The target is a redoxin domain-containing protein from Demequina.

Target sequence: MRRATMLAAVIGAMALAGCASGAGDDADVAEAGAAPGPSGSAPAATHDGAGGAEASAMPDAAPADDDAGTDASSDPDNAFAFTGMTLAGEEFDGLTLDDRDVILWFWAPWCPTCFAEAGPLTEAMDRLPDGVEMVGIAGLSDDQAAMEKFVTDAQVEGMTHVADLDGSIWKRFDVVTQATVLVIDDSGDAYTLGGGVTADQLVDYAEKIAST

Starting minibinder sequence: QTEDEFFDELAEVHAEVEREWKKLEAEYDAKIAKNPQKRRELKREHMAKLVALEGFYNGKVAAIVLAYLAQ

The structures here are predictions, and the changes in binding are computed from them, not measured.

## Variant 1: Glu18 to Ser

With Glu18 to Ser, predicted binding to the target stays level. On the binder's first helix, Glu18 lies against target Ser141 and hydrogen bonds to it and to the backbone of Asp142, but it also brings its negative charge close to that aspartate. Serine only grazes Ser141, and binder Trp21 loses contact with target Pro109. The lost bonds and the relieved repulsion may roughly cancel. The starting design remains the incumbent, the best design so far.

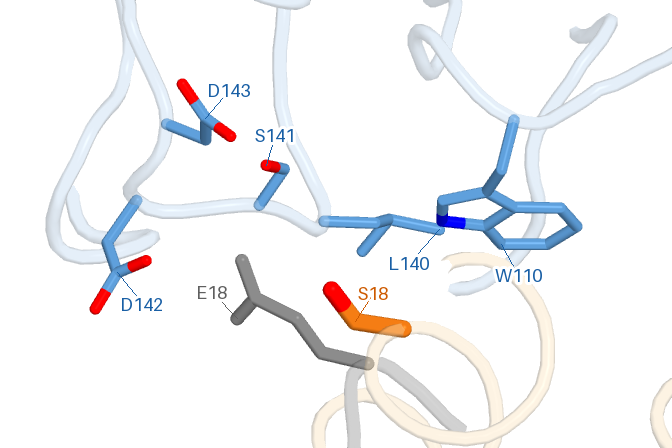
Binder Glu18 to Ser, with the old side chain in gray, the new one in orange, and target residues including Ser141, Asp142 and Asp143 in blue. Dashes in these pictures mark polar contacts in a single prediction; the description keeps to bonds found in a majority of the models.

## Variant 2: Arg40 to Gln

Should Arg40 to Gln be adopted, the target is expected to be held about as tightly. This position on the binder's second helix makes no lasting target contact with either side chain, which probably explains why removing its charge matters so little. The substitution is not kept.

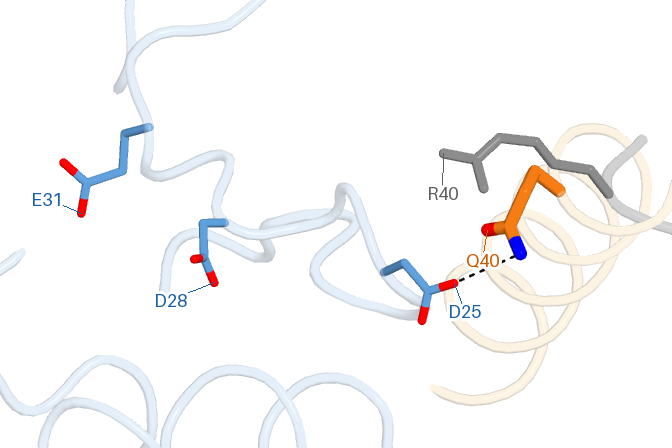
Binder Arg40 to Gln, with target Asp25, Asp28 and Glu31.

## Variant 3: Glu54 to Ser

After Glu54 to Ser, the modelled interface is less stable. From the second helix, binder Glu54 rests against target Trp110 and Pro112 and hydrogen bonds to Gln178 and to both the side chain and backbone of Thr113. Serine keeps only the Pro112 contact, apparently being too short to reach the polar partners. Elsewhere, binder Lys22 settles against target Asp143, while binder Trp21 leaves target Pro109. The incumbent keeps its glutamate.

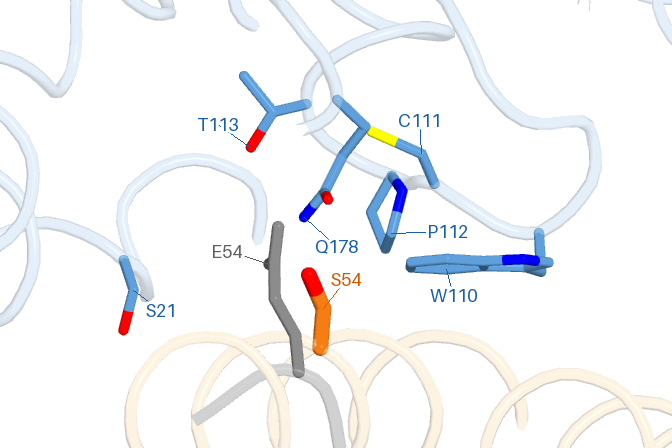
Binder Glu54 to Ser, with target residues including Trp110, Pro112, Thr113 and Gln178.

## Variant 4: Glu3 to Lys

The Glu3 to Lys variant is predicted to be a stronger binder than the incumbent. Near the start of the first helix, binder Glu3 forms a salt bridge with target Arg3. Lysine pairs with target Asp174 instead, and the binder changes position. Binder Asp4 gains a salt bridge to target Lys171, and binder Phe6 and Phe7 both meet target Val176. In exchange, binder Trp21, Glu54 and Leu69 lose their respective contacts with target Pro109, Trp110 and Ala4.

A charge reversal need not cost a salt bridge when another partner is within reach. The gain plausibly comes from seating this end of the helix against the target's stretch from Lys171 to Val176. This variant becomes the incumbent, and Lys3 is carried forward.

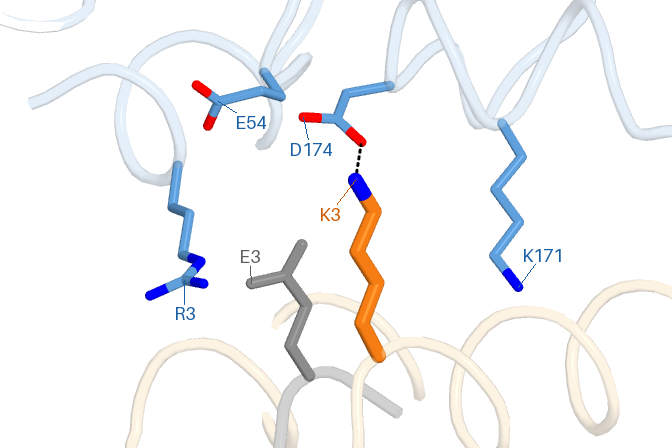
Binder Glu3 to Lys, with target residues including Arg3, Lys171 and Asp174.

## Variant 5: Phe7 to Val

Put simply, Phe7 to Val is predicted to make the binder stick less tightly. The ring of Phe7, on the binder's first helix, lies against target Lys171 and Val176, whereas valine finds no steady partner. As the binder moves, it also loses the salt bridge from Asp4 to target Lys171 and the contact from Phe6 to target Val176. New contacts with target Pro109, Pro112 and Asp143 do not compensate. Hydrophobic character seems insufficient here without the ring's reach, and Phe7 stays.

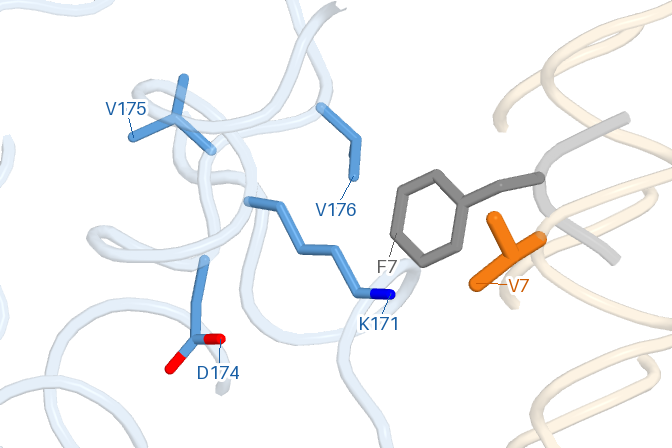
Binder Phe7 to Val, with target Lys171, Asp174, Val175 and Val176.

## Variant 6: Glu54 to Arg

Given Glu54 to Arg, computed binding drops sharply. In the incumbent, Glu54 touches target Pro112 and hydrogen bonds to Thr113 and Gln178. With arginine, the binder cannot be placed reliably on the target, so no new contacts can be described. A likely difficulty is that a longer, positive hydrogen bond donor replaces a negative acceptor. The incumbent stands.

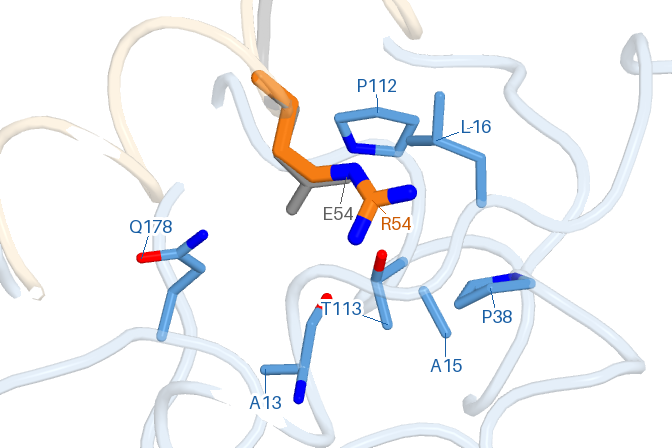
Binder Glu54 to Arg, with the variant laid onto the earlier design's pose and target residues including Pro112, Thr113 and Gln178.

## Variant 7: Glu25 to Asp

If Glu25 to Asp is adopted, the predicted hold on the target is about equally tight. The substitution shortens an acidic side chain on the binder's first helix while preserving its charge. The binder sits somewhat differently, but neither residue engages the target consistently, so there seems little to gain or lose. Glu25 is retained.

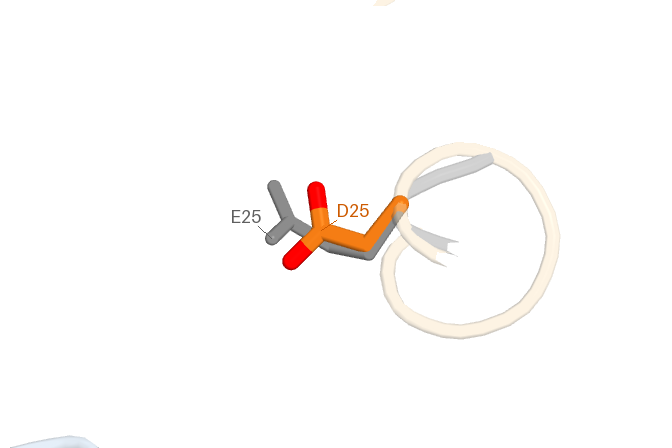
Binder Glu25 to Asp, with the old binder laid onto the new pose and no target residue near enough to draw.

## Variant 8: Glu54 to Tyr

The interface after Glu54 to Tyr is predicted to be far less stable. Tyrosine lies against target Trp110 and Pro112 but makes none of glutamate's hydrogen bonds to Thr113 and Gln178. The binder shifts, and its Val51 parts from target Pro112. A small polar residue, a basic one and an aromatic one have now all fallen short here, which suggests that the site depends on a well-placed carboxylate more than on bulk. Glu54 stays.

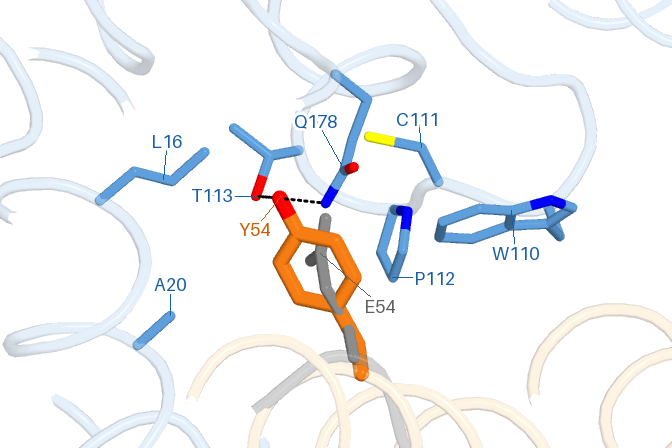
Binder Glu54 to Tyr, with the old binder laid onto the new pose and target residues including Trp110, Pro112, Thr113 and Gln178.

## Variant 9: Arg40 to Leu

Built from the incumbent, the Arg40 to Leu variant is modelled as neither a stronger nor a weaker binder. Leucine, like arginine and glutamine, has no regular target partner here. The complex rearranges, so that binder Trp21, Leu50 and Glu54 meet target Pro109, Pro112 and Trp110 respectively, while binder Glu18 draws away from target Trp110 and Asp143. These exchanges bring no evident net benefit, and the substitution is set aside.

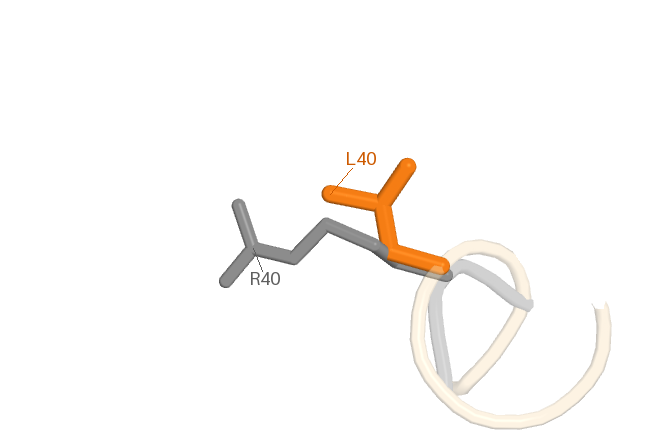
Binder Arg40 to Leu, with the old binder laid onto the new pose and no target residue near enough to draw.

## Variant 10: Met47 to Arg

In short, Met47 to Arg is expected to leave the binder sticking much as before. Met47, on the binder's second helix, touches target Pro112 in the starting design but Ala35 and Pro36 in the incumbent. Arginine merely brushes target Val29 in an altered pose. Since methionine's contacts can be given up without clear cost, they probably contribute little. The incumbent is unchanged.

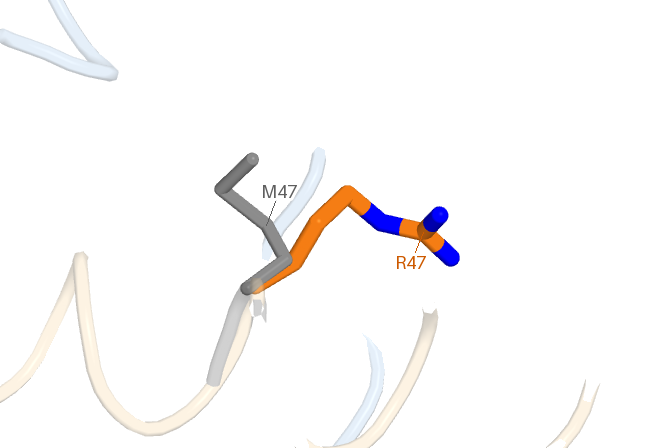
Binder Met47 to Arg, with the old binder laid onto the new pose and no target residue near enough to draw.

## Variant 11: Met47 to Phe

With Met47 to Phe, predicted binding holds level. The ring trades methionine's contacts with target Ala35 and Pro36 for Pro112. As the binder resettles, its Trp21 and Glu54 reach target Pro109 and Trp110 respectively, and its Glu18 withdraws from target Trp110 and Asp143. Aromatic rings often pair well with proline, so the contacts alone do not explain the lack of a gain. Met47 remains.

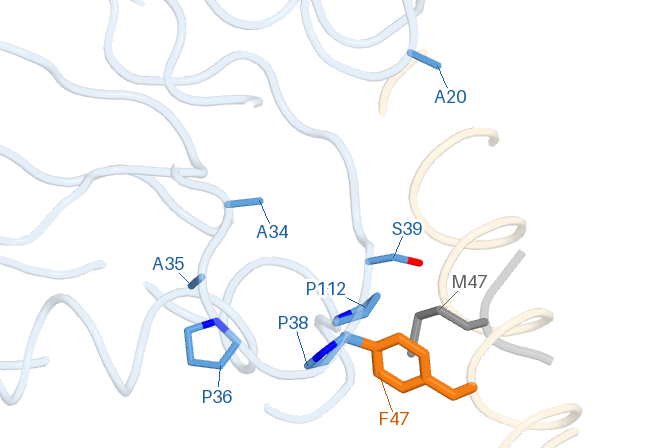
Binder Met47 to Phe, with target residues including Ala35, Pro36 and Pro112.

## Variant 12: Trp21 to Phe

Should Trp21 to Phe be adopted, the target is predicted to be held about as firmly. On the first helix, binder Trp21 leans against target Trp110. Phenylalanine preserves that contact and, with the binder repositioned, also touches target Pro112. The smaller aromatic ring appears adequate, but it offers no clear advantage and is not carried forward.

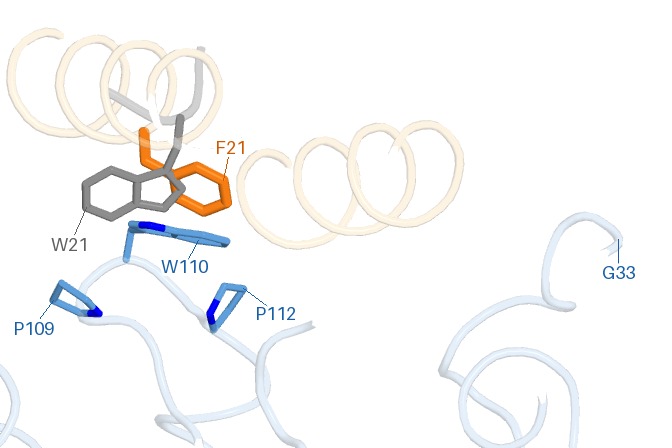
Binder Trp21 to Phe, with target residues including Pro109, Trp110 and Pro112.

## Variant 13: Leu50 to Val

After Leu50 to Val, the computed interface is more stable. In the incumbent, Leu50 on the second helix only skims target Pro112, whereas valine sits against it in a shifted pose. A shorter side chain can make the closer contact, perhaps because it lets the helix settle more snugly beside the target loop. The gain comes even though binder Glu54 loses its hydrogen bond to the backbone of target Thr113. This variant, carrying Lys3 and Val50, becomes the incumbent.

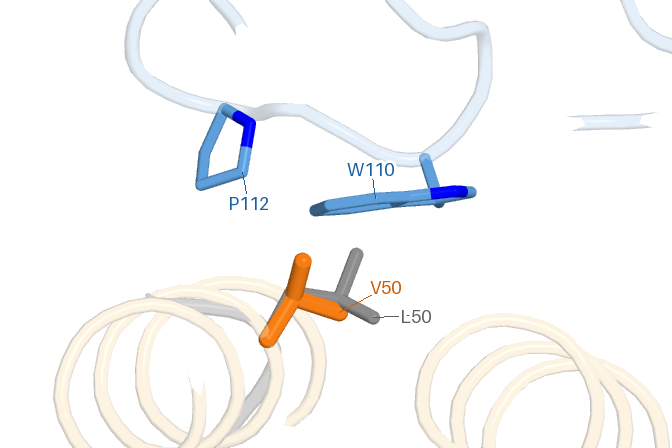
Binder Leu50 to Val, with the old binder laid onto the new pose and target Trp110 and Pro112.

## Variant 14: Ala62 to Phe

The Ala62 to Phe variant is predicted to bind neither more nor less strongly than the new incumbent. Ala62, on the binder's second helix, scarcely reaches target Met14. Phenylalanine lies against both Met14 and Ala15, and an accompanying shift brings binder His14 against target Trp110. Why the added contact yields no benefit is unclear. Ala62 is kept.

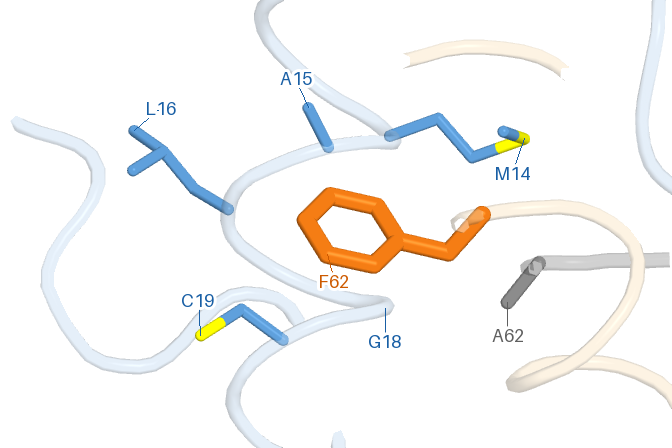
Binder Ala62 to Phe, with target residues including Met14 and Ala15.

## Variant 15: Phe7 to Ala

Put simply, Phe7 to Ala is predicted to make the binder stick far less tightly. In this incumbent, Phe7 spans target Lys171, Asp174 and Val176, and alanine's methyl group maintains none of those contacts. The binder moves, its Lys3 loses the salt bridge to target Asp174, and its Phe6 leaves target Val176. Together with the valine result, this suggests that the ring both supplies contact and steadies its neighbours. The substitution is rejected.

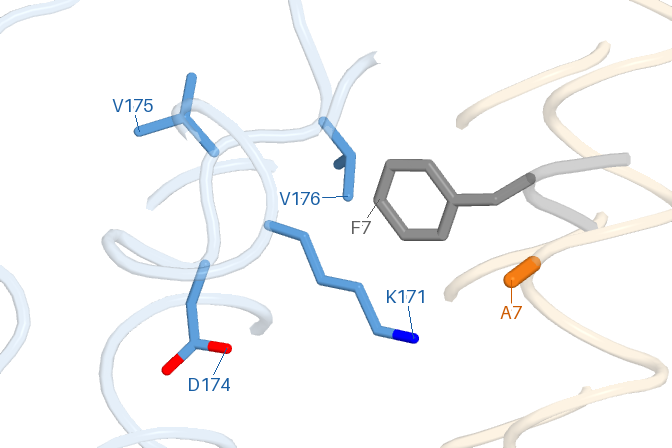
Binder Phe7 to Ala, with target Lys171, Asp174, Val175 and Val176.

## What the predictions favor

The best design overall is variant 13, which combines Glu3 to Lys with Leu50 to Val and is predicted to bind far better than the starting design.

Final sequence: QTKDEFFDELAEVHAEVEREWKKLEAEYDAKIAKNPQKRRELKREHMAKVVALEGFYNGKVAAIVLAYLAQ

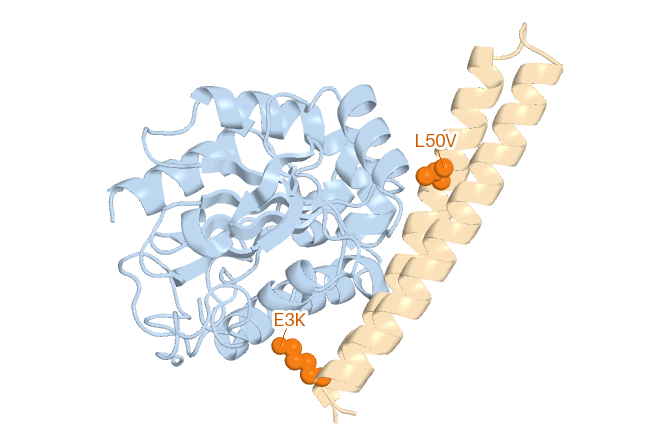
The whole final complex, with the target in pale blue, the binder in pale orange, and binder Lys3 and Val50 as orange spheres.

The predictions favor a binder anchored in two regions. On the first helix, they favor a large aromatic side chain at position 7, lying against target Lys171, Asp174 and Val176. Beside it, a positive residue at position 3 pairs with target Asp174 and is preferred to glutamate despite the nearby target Arg3. Binder Asp4 and Phe6 appear to support this patch, although neither is varied.

On the second helix, they favor glutamate at position 54, hydrogen bonding to target Thr113 and Gln178, and a compact hydrophobic residue, valine, at position 50 against target Pro112.

Binder position 21 accepts either tryptophan or phenylalanine against target Trp110, and binder positions 18, 25, 40, 47 and 62 are largely indifferent to the substitutions tried, even those that add contact. To preserve predicted binding, avoid shrinking binder Phe7 or trading the carboxylate of binder Glu54 for a short, basic or aromatic side chain.